# Substitutions in an antibody Fv against a Eubacteriales transporter

The surface covered by the starting antibody consisted largely of β-strands, combining exposed hydrophobic side chains with a cluster of arginines, and extended to the target's N-terminal segment. The target was a transporter from Eubacteriales, or possibly one domain of it.

Target sequence: MFFYNNQLPPGPPPSYIPKKSKGPELKAIDPGAIRFCRYKFTYIWLENGRSFWVWLIFVGRNSIAGYKWIRGRWRFWGTDIRNIDSFYC

Starting Fv: VH: EVQLLESGGGLVQPGGSLRLSCAASGFYFNLAAMSWVRQAPGKGLEWVSAISALTDITYYADSVKGRFTISRDNSKNTLYLQMNSLRAEDTAVYYCVKQGFSISGDDDSDFASWGRGTTVTVSS VL: QSVLTQPPSVSEAPGQRVTIACSGSSSNIGADFVSWYQQLPGKAPTLLIYYDDERPSGVSDRFSGSKSGTSASLAISGLQSEDEADYYCAAEDYSLKELVFGGGTKVTVL

The two are predicted to dock like this:
Amino acid sequence: MFFYNNQLPPGPPPSYIPKKSKGPELKAIDPGAIRFCRYKFTYIWLENGRSFWVWLIFVGRNSIAGYKWIRGRWRFWGTDIRNIDSFYC
Amino acid sequence: EVQLLESGGGLVQPGGSLRLSCAASGFYFNLAAMSWVRQAPGKGLEWVSAISALTDITYYADSVKGRFTISRDNSKNTLYLQMNSLRAEDTAVYYCVKQGFSISGDDDSDFASWGRGTTVTVSS
Amino acid sequence: QSVLTQPPSVSEAPGQRVTIACSGSSSNIGADFVSWYQQLPGKAPTLLIYYDDERPSGVSDRFSGSKSGTSASLAISGLQSEDEADYYCAAEDYSLKELVFGGGTKVTVL
Repeated sequence: MFFYNNQLPPGPPPSYIPKKSKGPELKAIDPGAIRFCRYKFTYIWLENGRSFWVWLIFVGRNSIAGYKWIRGRWRFWGTDIRNIDSFYC
Repeated sequence: EVQLLESGGGLVQPGGSLRLSCAASGFYFNLAAMSWVRQAPGKGLEWVSAISALTDITYYADSVKGRFTISRDNSKNTLYLQMNSLRAEDTAVYYCVKQGFSISGDDDSDFASWGRGTTVTVSS
Repeated sequence: QSVLTQPPSVSEAPGQRVTIACSGSSSNIGADFVSWYQQLPGKAPTLLIYYDDERPSGVSDRFSGSKSGTSASLAISGLQSEDEADYYCAAEDYSLKELVFGGGTKVTVL
């Protein structure tokens, strides 16, 4: 419910949505490639069909965490890397 | 599967102390925000305290500030609530609540899982 | 009293629709997302609605949430006897720096 303020994103995410057809799928590349998106605005496509902007602050071996952009607000969020279809950062 | 099991409740006199524990499994413990929520007999839900994901920043309801301390041990997957200077109005069932992190990719990140609760009774 | 205001009880016949109001302020419902919890008799609460109107996996689409200004509403359509429970709204309050709950609403199926 409350987030760590010194790790908040510098501002809102980009106003556009990337085209998925140009992003590599996480399953098709090294799962660790998402670590280069740490402290960047990253667009995430989940296996369940949902997609959204995040600001990543943690990238572990099996999991990521950071802040998800939801209707004008950043909310803490994380997931198992296996849930990610593809990403763009 | 997320599992949360509270323990450490009991009967204590006013002014006494108790330490509640919550054993957690089925999620990345350090990536979840955790809360204690209580419910007095016949009453509604009252938020007590929270600890943030990753950074362990702590938050308290005004009714418990200075008396209660939330903490966790990520190596043991265990959340704690140290309750000091207990009062009759602290009598309640105390729930451990996991917030945040989704294992399935579902956006149920806020208050997704509750333990069964542990009962604290403060009585002379 | 609770920071968020809910009616103490609502009732309706089976198959009908019931709504539960949750009144707050600009420092809570007006500033952040609302969640809703169901508490069956003798059980721990469970999450019904988050982010104002989203359902977790496994929650029936008979439950829906909405928000306007500083008020939120939970609706239960196709009311069933197993819906008899207490229902709580919750939101973060940025003035208090607390999570706040409504007082709870008992739903009775007639």

Residues are numbered sequentially along each chain, not by an antibody scheme; HC and LC denote the binder's heavy and light chains. All structures and outcomes were computed, and none was measured in the laboratory. Each variant was compared with the parent sequence, meaning the best design up to that point.

## HC T55D + LC E98A

Predicted binding was unchanged by HC T55D + LC E98A. In CDR-H2, threonine had grazed target Q7, whereas aspartate rested against target N6. LC position 98, in CDR-L3, stayed marginal to the target's N-terminus, while LC Y94 gained contact with target F2. These peripheral adjustments apparently mattered little, and neither substitution was kept.

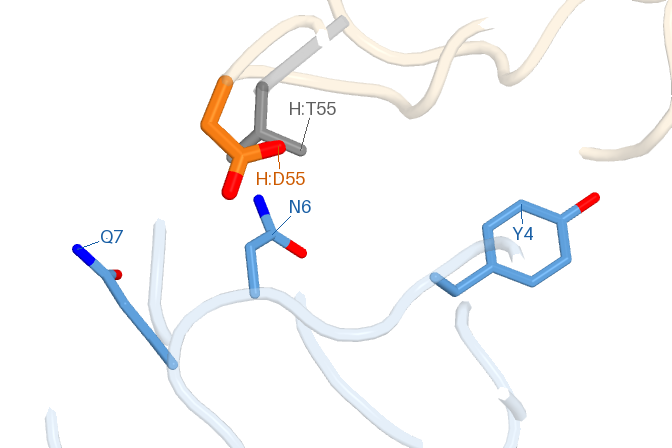
HC T55D beside target Y4, N6 and Q7, with the old side chain gray, the new one orange and target residues blue. Only one of the repeated predictions is pictured each time, with dashes for its possible hydrogen bonds; some don't hold up in repeat predictions, and the text doesn't count them.

## HC F101I + HC S109G

The CDR-H3 pair HC F101I + HC S109G came out level in the prediction. Phenylalanine had lain over target G78 and T79; isoleucine covered target F76, W77 and G78, and HC L31 gained contact with target A65. Position 109 had no persistent contact in either form. A branched hydrophobic side chain thus seemed an adequate replacement for the ring, but the parent sequence stayed.

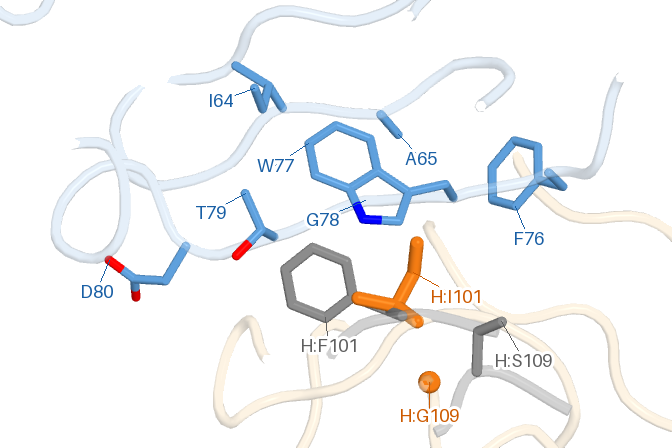
HC F101I + HC S109G with target I64, A65 and F76 through D80.

## HC L31Q + HC I57R + HC D107K

Computed binding went down with HC L31Q + HC I57R + HC D107K. In CDR-H1, glutamine preserved leucine's contact with target F58 and added a hydrogen bond to target S63. Position 57 remained peripheral, and lysine at 107 lost aspartate's faint contacts with target K68 and W77. Added positive charge may have suited this basic target poorly, although the variant, which was discarded, did not isolate that effect.

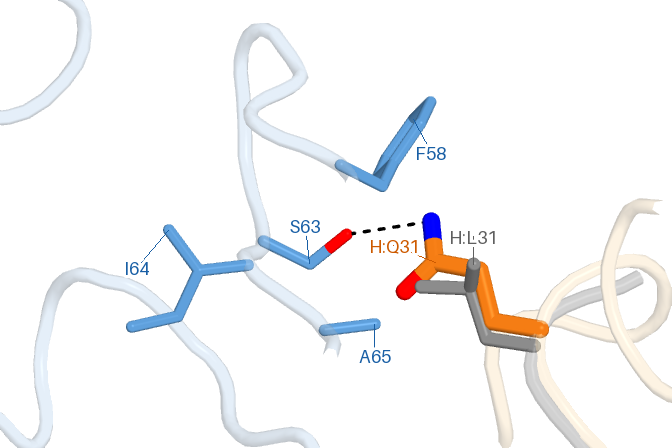
HC L31Q with target F58, S63, I64 and A65.

## HC T55D + LC E98A + LC L99D

HC T55D + LC E98A + LC L99D made no appreciable difference to predicted affinity. HC D55 only skimmed target N6, and LC A98 only skimmed target F3. Aspartate at LC 99 reached target F3, where leucine had made no lasting contact, but a carboxylate offers little to a phenyl ring. The parent sequence was retained.

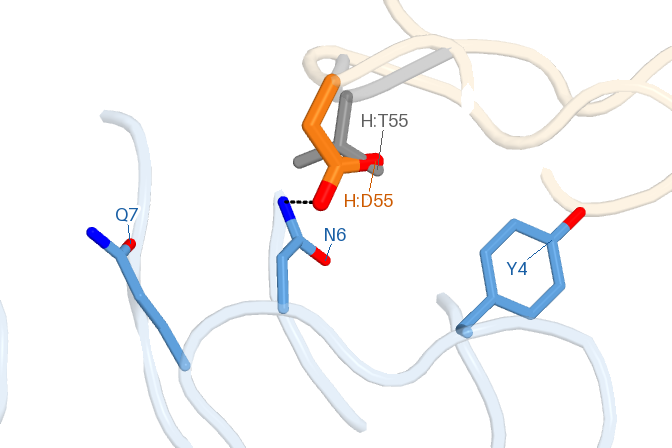
HC T55D with target Y4, N6 and Q7.

## HC T55A + HC F111T

Predicted binding was much weaker for HC T55A + HC F111T, and the variant was dropped. The complex could not be modelled reliably, so no new contacts could be read. Neither original residue had engaged the target appreciably. Because position 55 had tolerated aspartate, one possibility is that HC F111 supported the base of CDR-H3 from within the antibody.

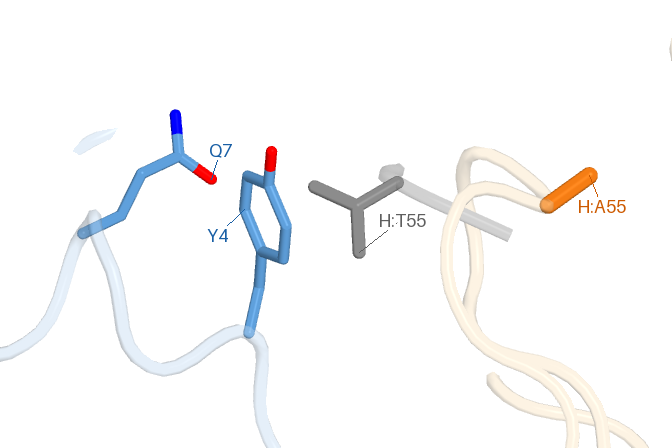
HC T55A, with the variant laid onto the earlier design's pose, near target Y4 and Q7.

## HC L31Y + HC A53L + HC G105L

HC L31Y + HC A53L + HC G105L fell far behind in the prediction and was rejected. Again, no dependable binding arrangement emerged. In the parent sequence, HC L31 had met target F58, HC A53 had met target F76, and HC G105 had lain loosely by target L46, T79 and N83. Every substitution added bulk, so crowding was plausible, though its location could not be established.

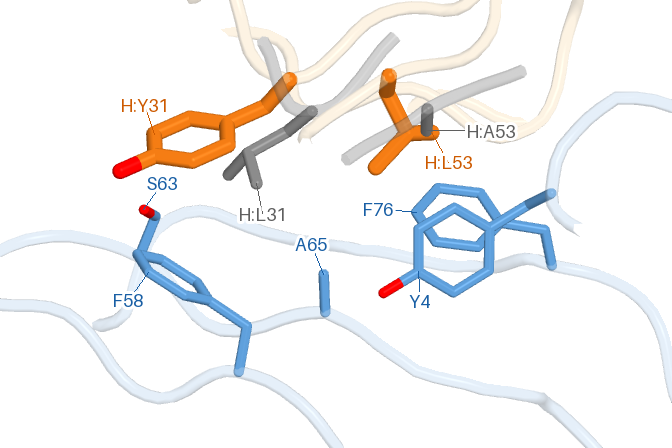
HC L31Y + HC A53L with target Y4, F58, S63, A65 and F76.

## HC T55D + HC Q99Y

With HC T55D + HC Q99Y, predicted affinity increased. Glutamine at the start of CDR-H3 had scarcely reached target M1, whereas tyrosine lay against target F3, giving the hydrophobic N-terminus an aromatic partner. HC D55 merely brushed target N5. As HC T55D had appeared in two neutral variants, tyrosine was the likelier contributor, although it was not tested alone. Both entered the parent sequence.

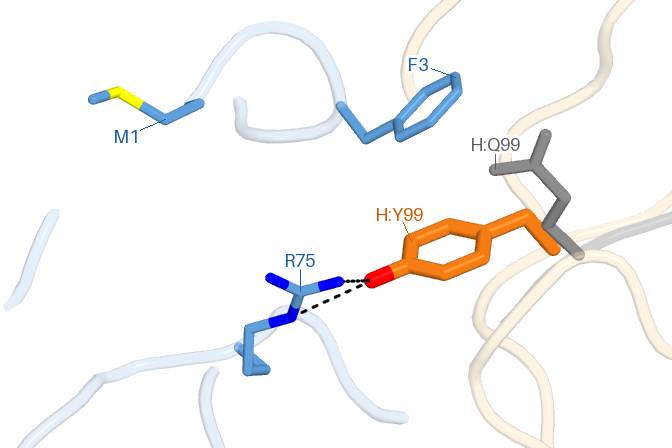
HC Q99Y with target M1, F3 and R75.

## HC A33I + HC D110E + LC L96R

Predicted binding was improved by HC A33I + HC D110E + LC L96R, and all three were carried forward. Alanine in CDR-H1 had only grazed target F3; isoleucine contacted target F2 and F76, plausibly filling space between the N-terminus and the strand. Glutamate preserved aspartate's salt bridge to target R75, and HC D55 gained a hydrogen bond to target N5. LC position 96 had no regular contact before or after. The individual contributions remained unresolved.

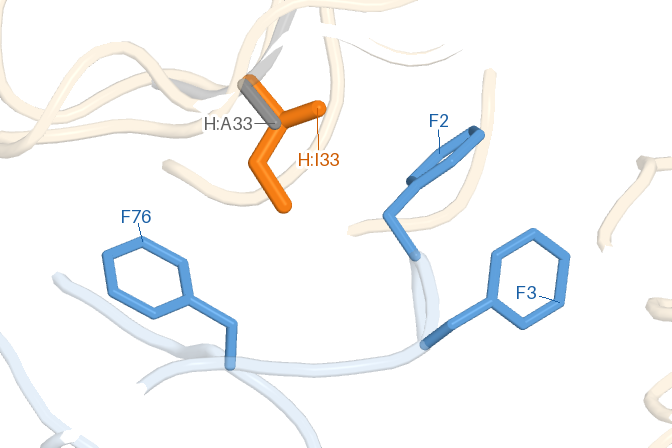
HC A33I with target F2, F3 and F76.

## HC N30F + HC I103S + LC L99M

HC N30F + HC I103S + LC L99M came out ahead in the prediction and became the parent sequence. Unlike asparagine, phenylalanine in CDR-H1 engaged target F58, which may have extended the hydrophobic interface. Serine at 103 kept the main-chain hydrogen bond to target N83, and LC position 99 remained marginal. LC E92 exchanged a hydrogen bond to the target F2 backbone for a salt bridge to target R75, while HC Y99 lost its contacts with target M1 and R75. The gain could not be assigned to one substitution.

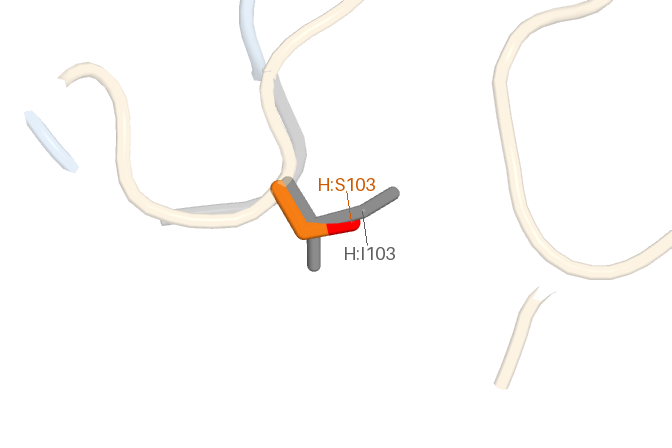
HC I103S, with no target residue close enough to be drawn.

## HC I33A + HC Y99M + HC S103F

Computed binding dropped sharply with HC I33A + HC Y99M + HC S103F, which was not kept. Alanine met target Y4 instead of F2 and F76, and methionine met target M1 and F3 instead of F2. Phenylalanine at 103 lost the bond to target N83, and the main-chain bonds from HC G100 and S102 to target G78 and T79 disappeared. Poorer hydrophobic filling and a displaced CDR-H3 could both have contributed.

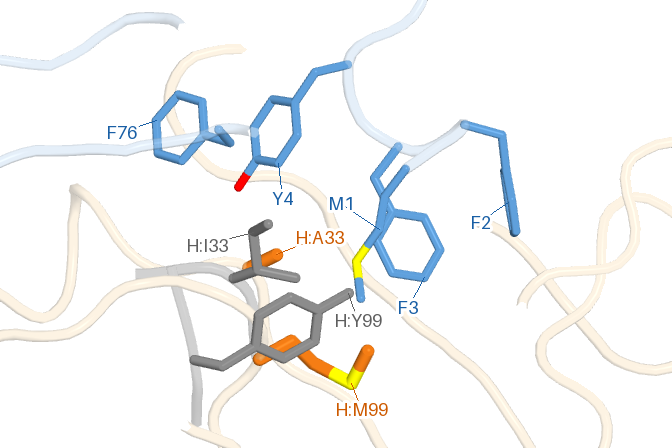
HC I33A + HC Y99M with target M1 through Y4 and F76.

## HC G105F + HC S109W + HC E110Q

Predicted affinity decreased greatly with HC G105F + HC S109W + HC E110Q, so the parent sequence stood. Phenylalanine reached target L46, N48 and N83 but gave up glycine's backbone bonds to target W77 and T79. Tryptophan lost serine's contact with target W77, and neutral glutamine could not maintain the salt bridge to target R75. HC D108 replaced HC D106 as the partner of target K68, suggesting that the loop had rearranged around the larger residues.

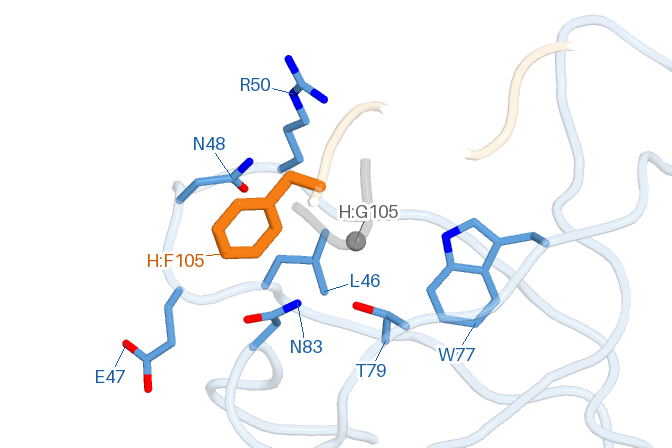
HC G105F with target L46, E47, N48, R50, W77, T79 and N83.

## HC L54Y + HC G100A

For HC L54Y + HC G100A, predicted binding was greatly reduced. In CDR-H2, leucine had spanned target I57, F58 and F76; tyrosine retained only F58. Alanine touched target F76 but lost glycine's backbone pairing with target G78, and main-chain bonds from HC S102, S103 and G105 were also lost. Even a methyl group may have disturbed this close approach, although the tyrosine could equally have been responsible. Neither was retained.

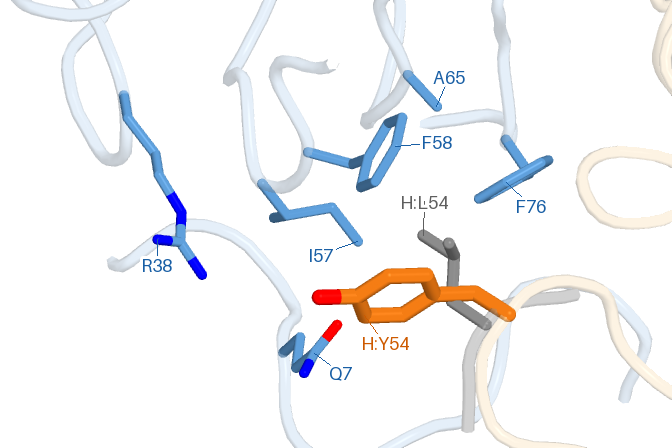
HC L54Y with target Q7, R38, I57, F58, A65 and F76.

## HC D107Y + LC D32E + LC Y94F

The prediction placed HC D107Y + LC D32E + LC Y94F far behind the parent sequence, which was kept. In CDR-L1, glutamate failed to reproduce aspartate's salt bridge to target R75 despite its identical charge, suggesting that length mattered. HC 107 lost a slight contact with target K68, and LC 94 lost similar ones with target M1 and F3. CDR-H3 also lost backbone bonds to target W77, G78 and T79, for reasons the contacts did not reveal.

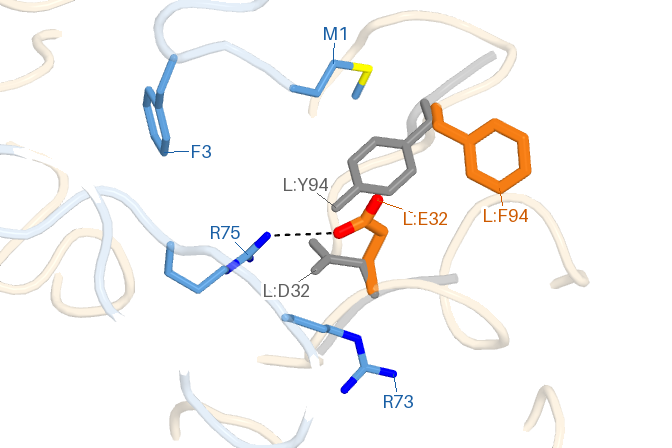
LC D32E + LC Y94F with target M1, F3, R73 and R75.

## HC Y28F + HC A53L

HC Y28F + HC A53L made predicted binding much weaker and was set aside. In CDR-H1, phenylalanine still lay against target N62, S63 and D80 but lacked the hydroxyl that had bonded to D80. Leucine at 53 kept contact with target F76 while neighbouring HC L54 lost it. HC A53L had now featured in two large predicted losses, consistent with limited room, though it was never isolated.

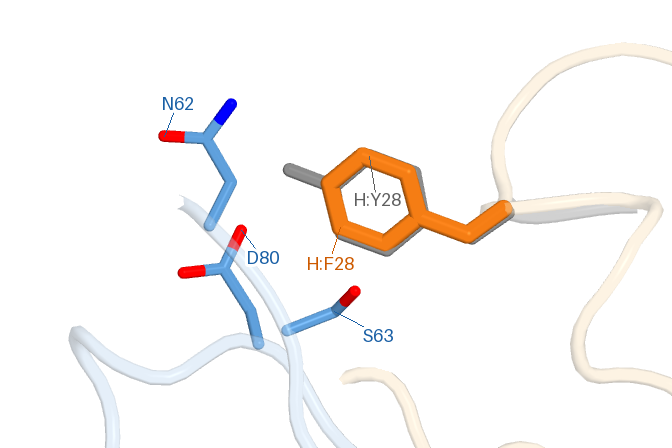
HC Y28F with target N62, S63 and D80.

## HC I57L + HC Y59I + LC D93G

Predicted affinity decreased with HC I57L + HC Y59I + LC D93G, and none was carried forward. In CDR-H2, tyrosine had lain along target F2, F3 and Y4 and hydrogen-bonded to the backbone of F2 and Y4; isoleucine kept only the F3 contact. Leucine at 57 settled against target N5, and LC 93 remained uninvolved. New bonds from HC A53 and LC E92 apparently did not compensate, and HC D106 lost its salt bridge to target K68.

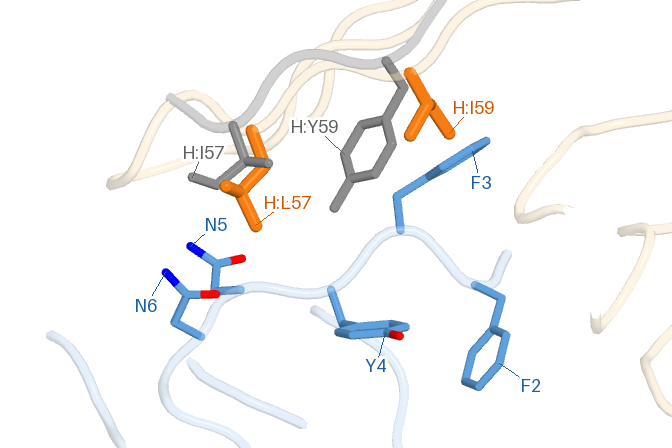
HC Y59I + HC I57L with target F2 through N6.

## HC F101H + HC G105S + LC E92G

Computed binding went down for HC F101H + HC G105S + LC E92G, leaving the parent sequence in place. Histidine preserved contact with target G78 and T79 and bonded to their backbone, but the main-chain bonds from HC 100, 102 and 105 vanished. In CDR-L3, glycine gave up glutamate's contacts with target M1 and F3 and its salt bridge to target R75. These losses presumably outweighed the new bonds.

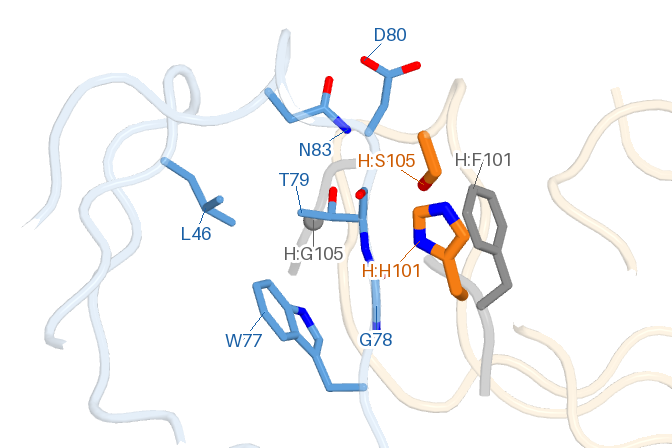
HC F101H + HC G105S with target L46, W77 through D80 and N83.

## HC S102D + HC D106E + HC E110M

HC S102D + HC D106E + HC E110M came out behind in the prediction and was not adopted. Position 102 kept its bonds to target G78 and T79, as expected of main-chain interactions. Aspartate at 106 had contacted target L46, hydrogen-bonded to N48 and formed salt bridges with R50 and K68; the longer glutamate only skimmed N48 and R50. Methionine abandoned target R75, and the HC G105 backbone turned from target W77 and T79 to N48. Lost charge pairing was a likely explanation.

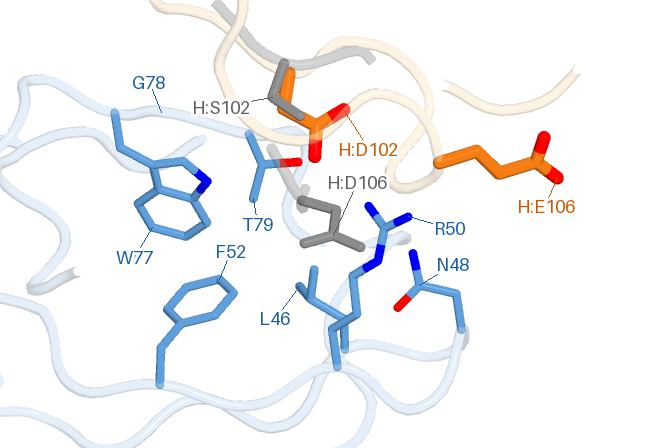
HC S102D + HC D106E with target L46, N48, R50, F52, W77, G78 and T79.

## The final design and the target's preferences

The best design carried HC N30F + HC A33I + HC T55D + HC Q99Y + HC I103S + HC D110E + LC L96R + LC L99M. Its predicted binding was much stronger than that of the starting Fv, and its interface was modelled with confidence.

Final Fv: VH: EVQLLESGGGLVQPGGSLRLSCAASGFYFFLAIMSWVRQAPGKGLEWVSAISALDDITYYADSVKGRFTISRDNSKNTLYLQMNSLRAEDTAVYYCVKYGFSSSGDDDSEFASWGRGTTVTVSS VL: QSVLTQPPSVSEAPGQRVTIACSGSSSNIGADFVSWYQQLPGKAPTLLIYYDDERPSGVSDRFSGSKSGTSASLAISGLQSEDEADYYCAAEDYSRKEMVFGGGTKVTVL

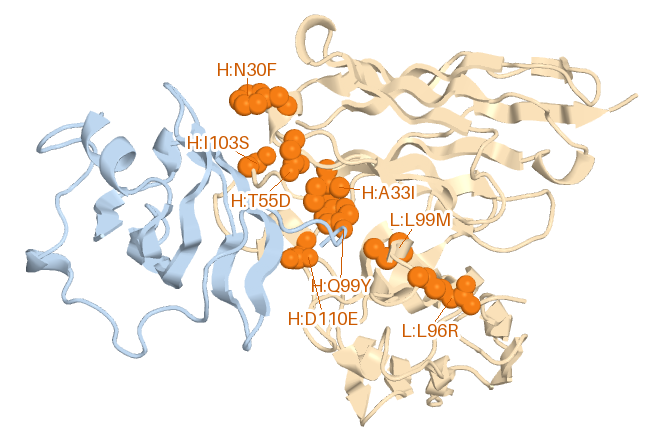
The whole final complex, with the target pale blue, the binder pale orange and side chains that differ from the start as orange spheres.

Because substitutions were made in groups, the preferences at individual positions are inferences. The predictions favored hydrophobic cover for target I57, F58 and F76, supplied by HC F30, L31, I33 and L54 around a small HC A53. They favored tyrosine at HC 59 and 99 along the target's N-terminus, and at HC 28, where the hydroxyl reached target D80.

Along target W77 to T79, the predictions favored a close-lying CDR-H3 backbone, with glycine at HC 100 and 105 and either phenylalanine or isoleucine at HC 101. The basic patches called for acidic side chains of suitable length: aspartate at HC 106 for target R50 and K68, and LC D32, LC E92 and an acid at HC 110 for target R75. LC D53 and E54 paired with target R71, and LC F33 and Y51 covered target I70, though these were never varied.

The predictions argued against adding bulk at HC 53, 54, 100 or 105, placing phenylalanine at HC 103, replacing HC F111 with a small polar residue, and neutralizing the acids around target R75 or lengthening LC D32 and HC D106. New side-chain contacts were not favored when they came at the cost of CDR-H3's backbone hydrogen bonds.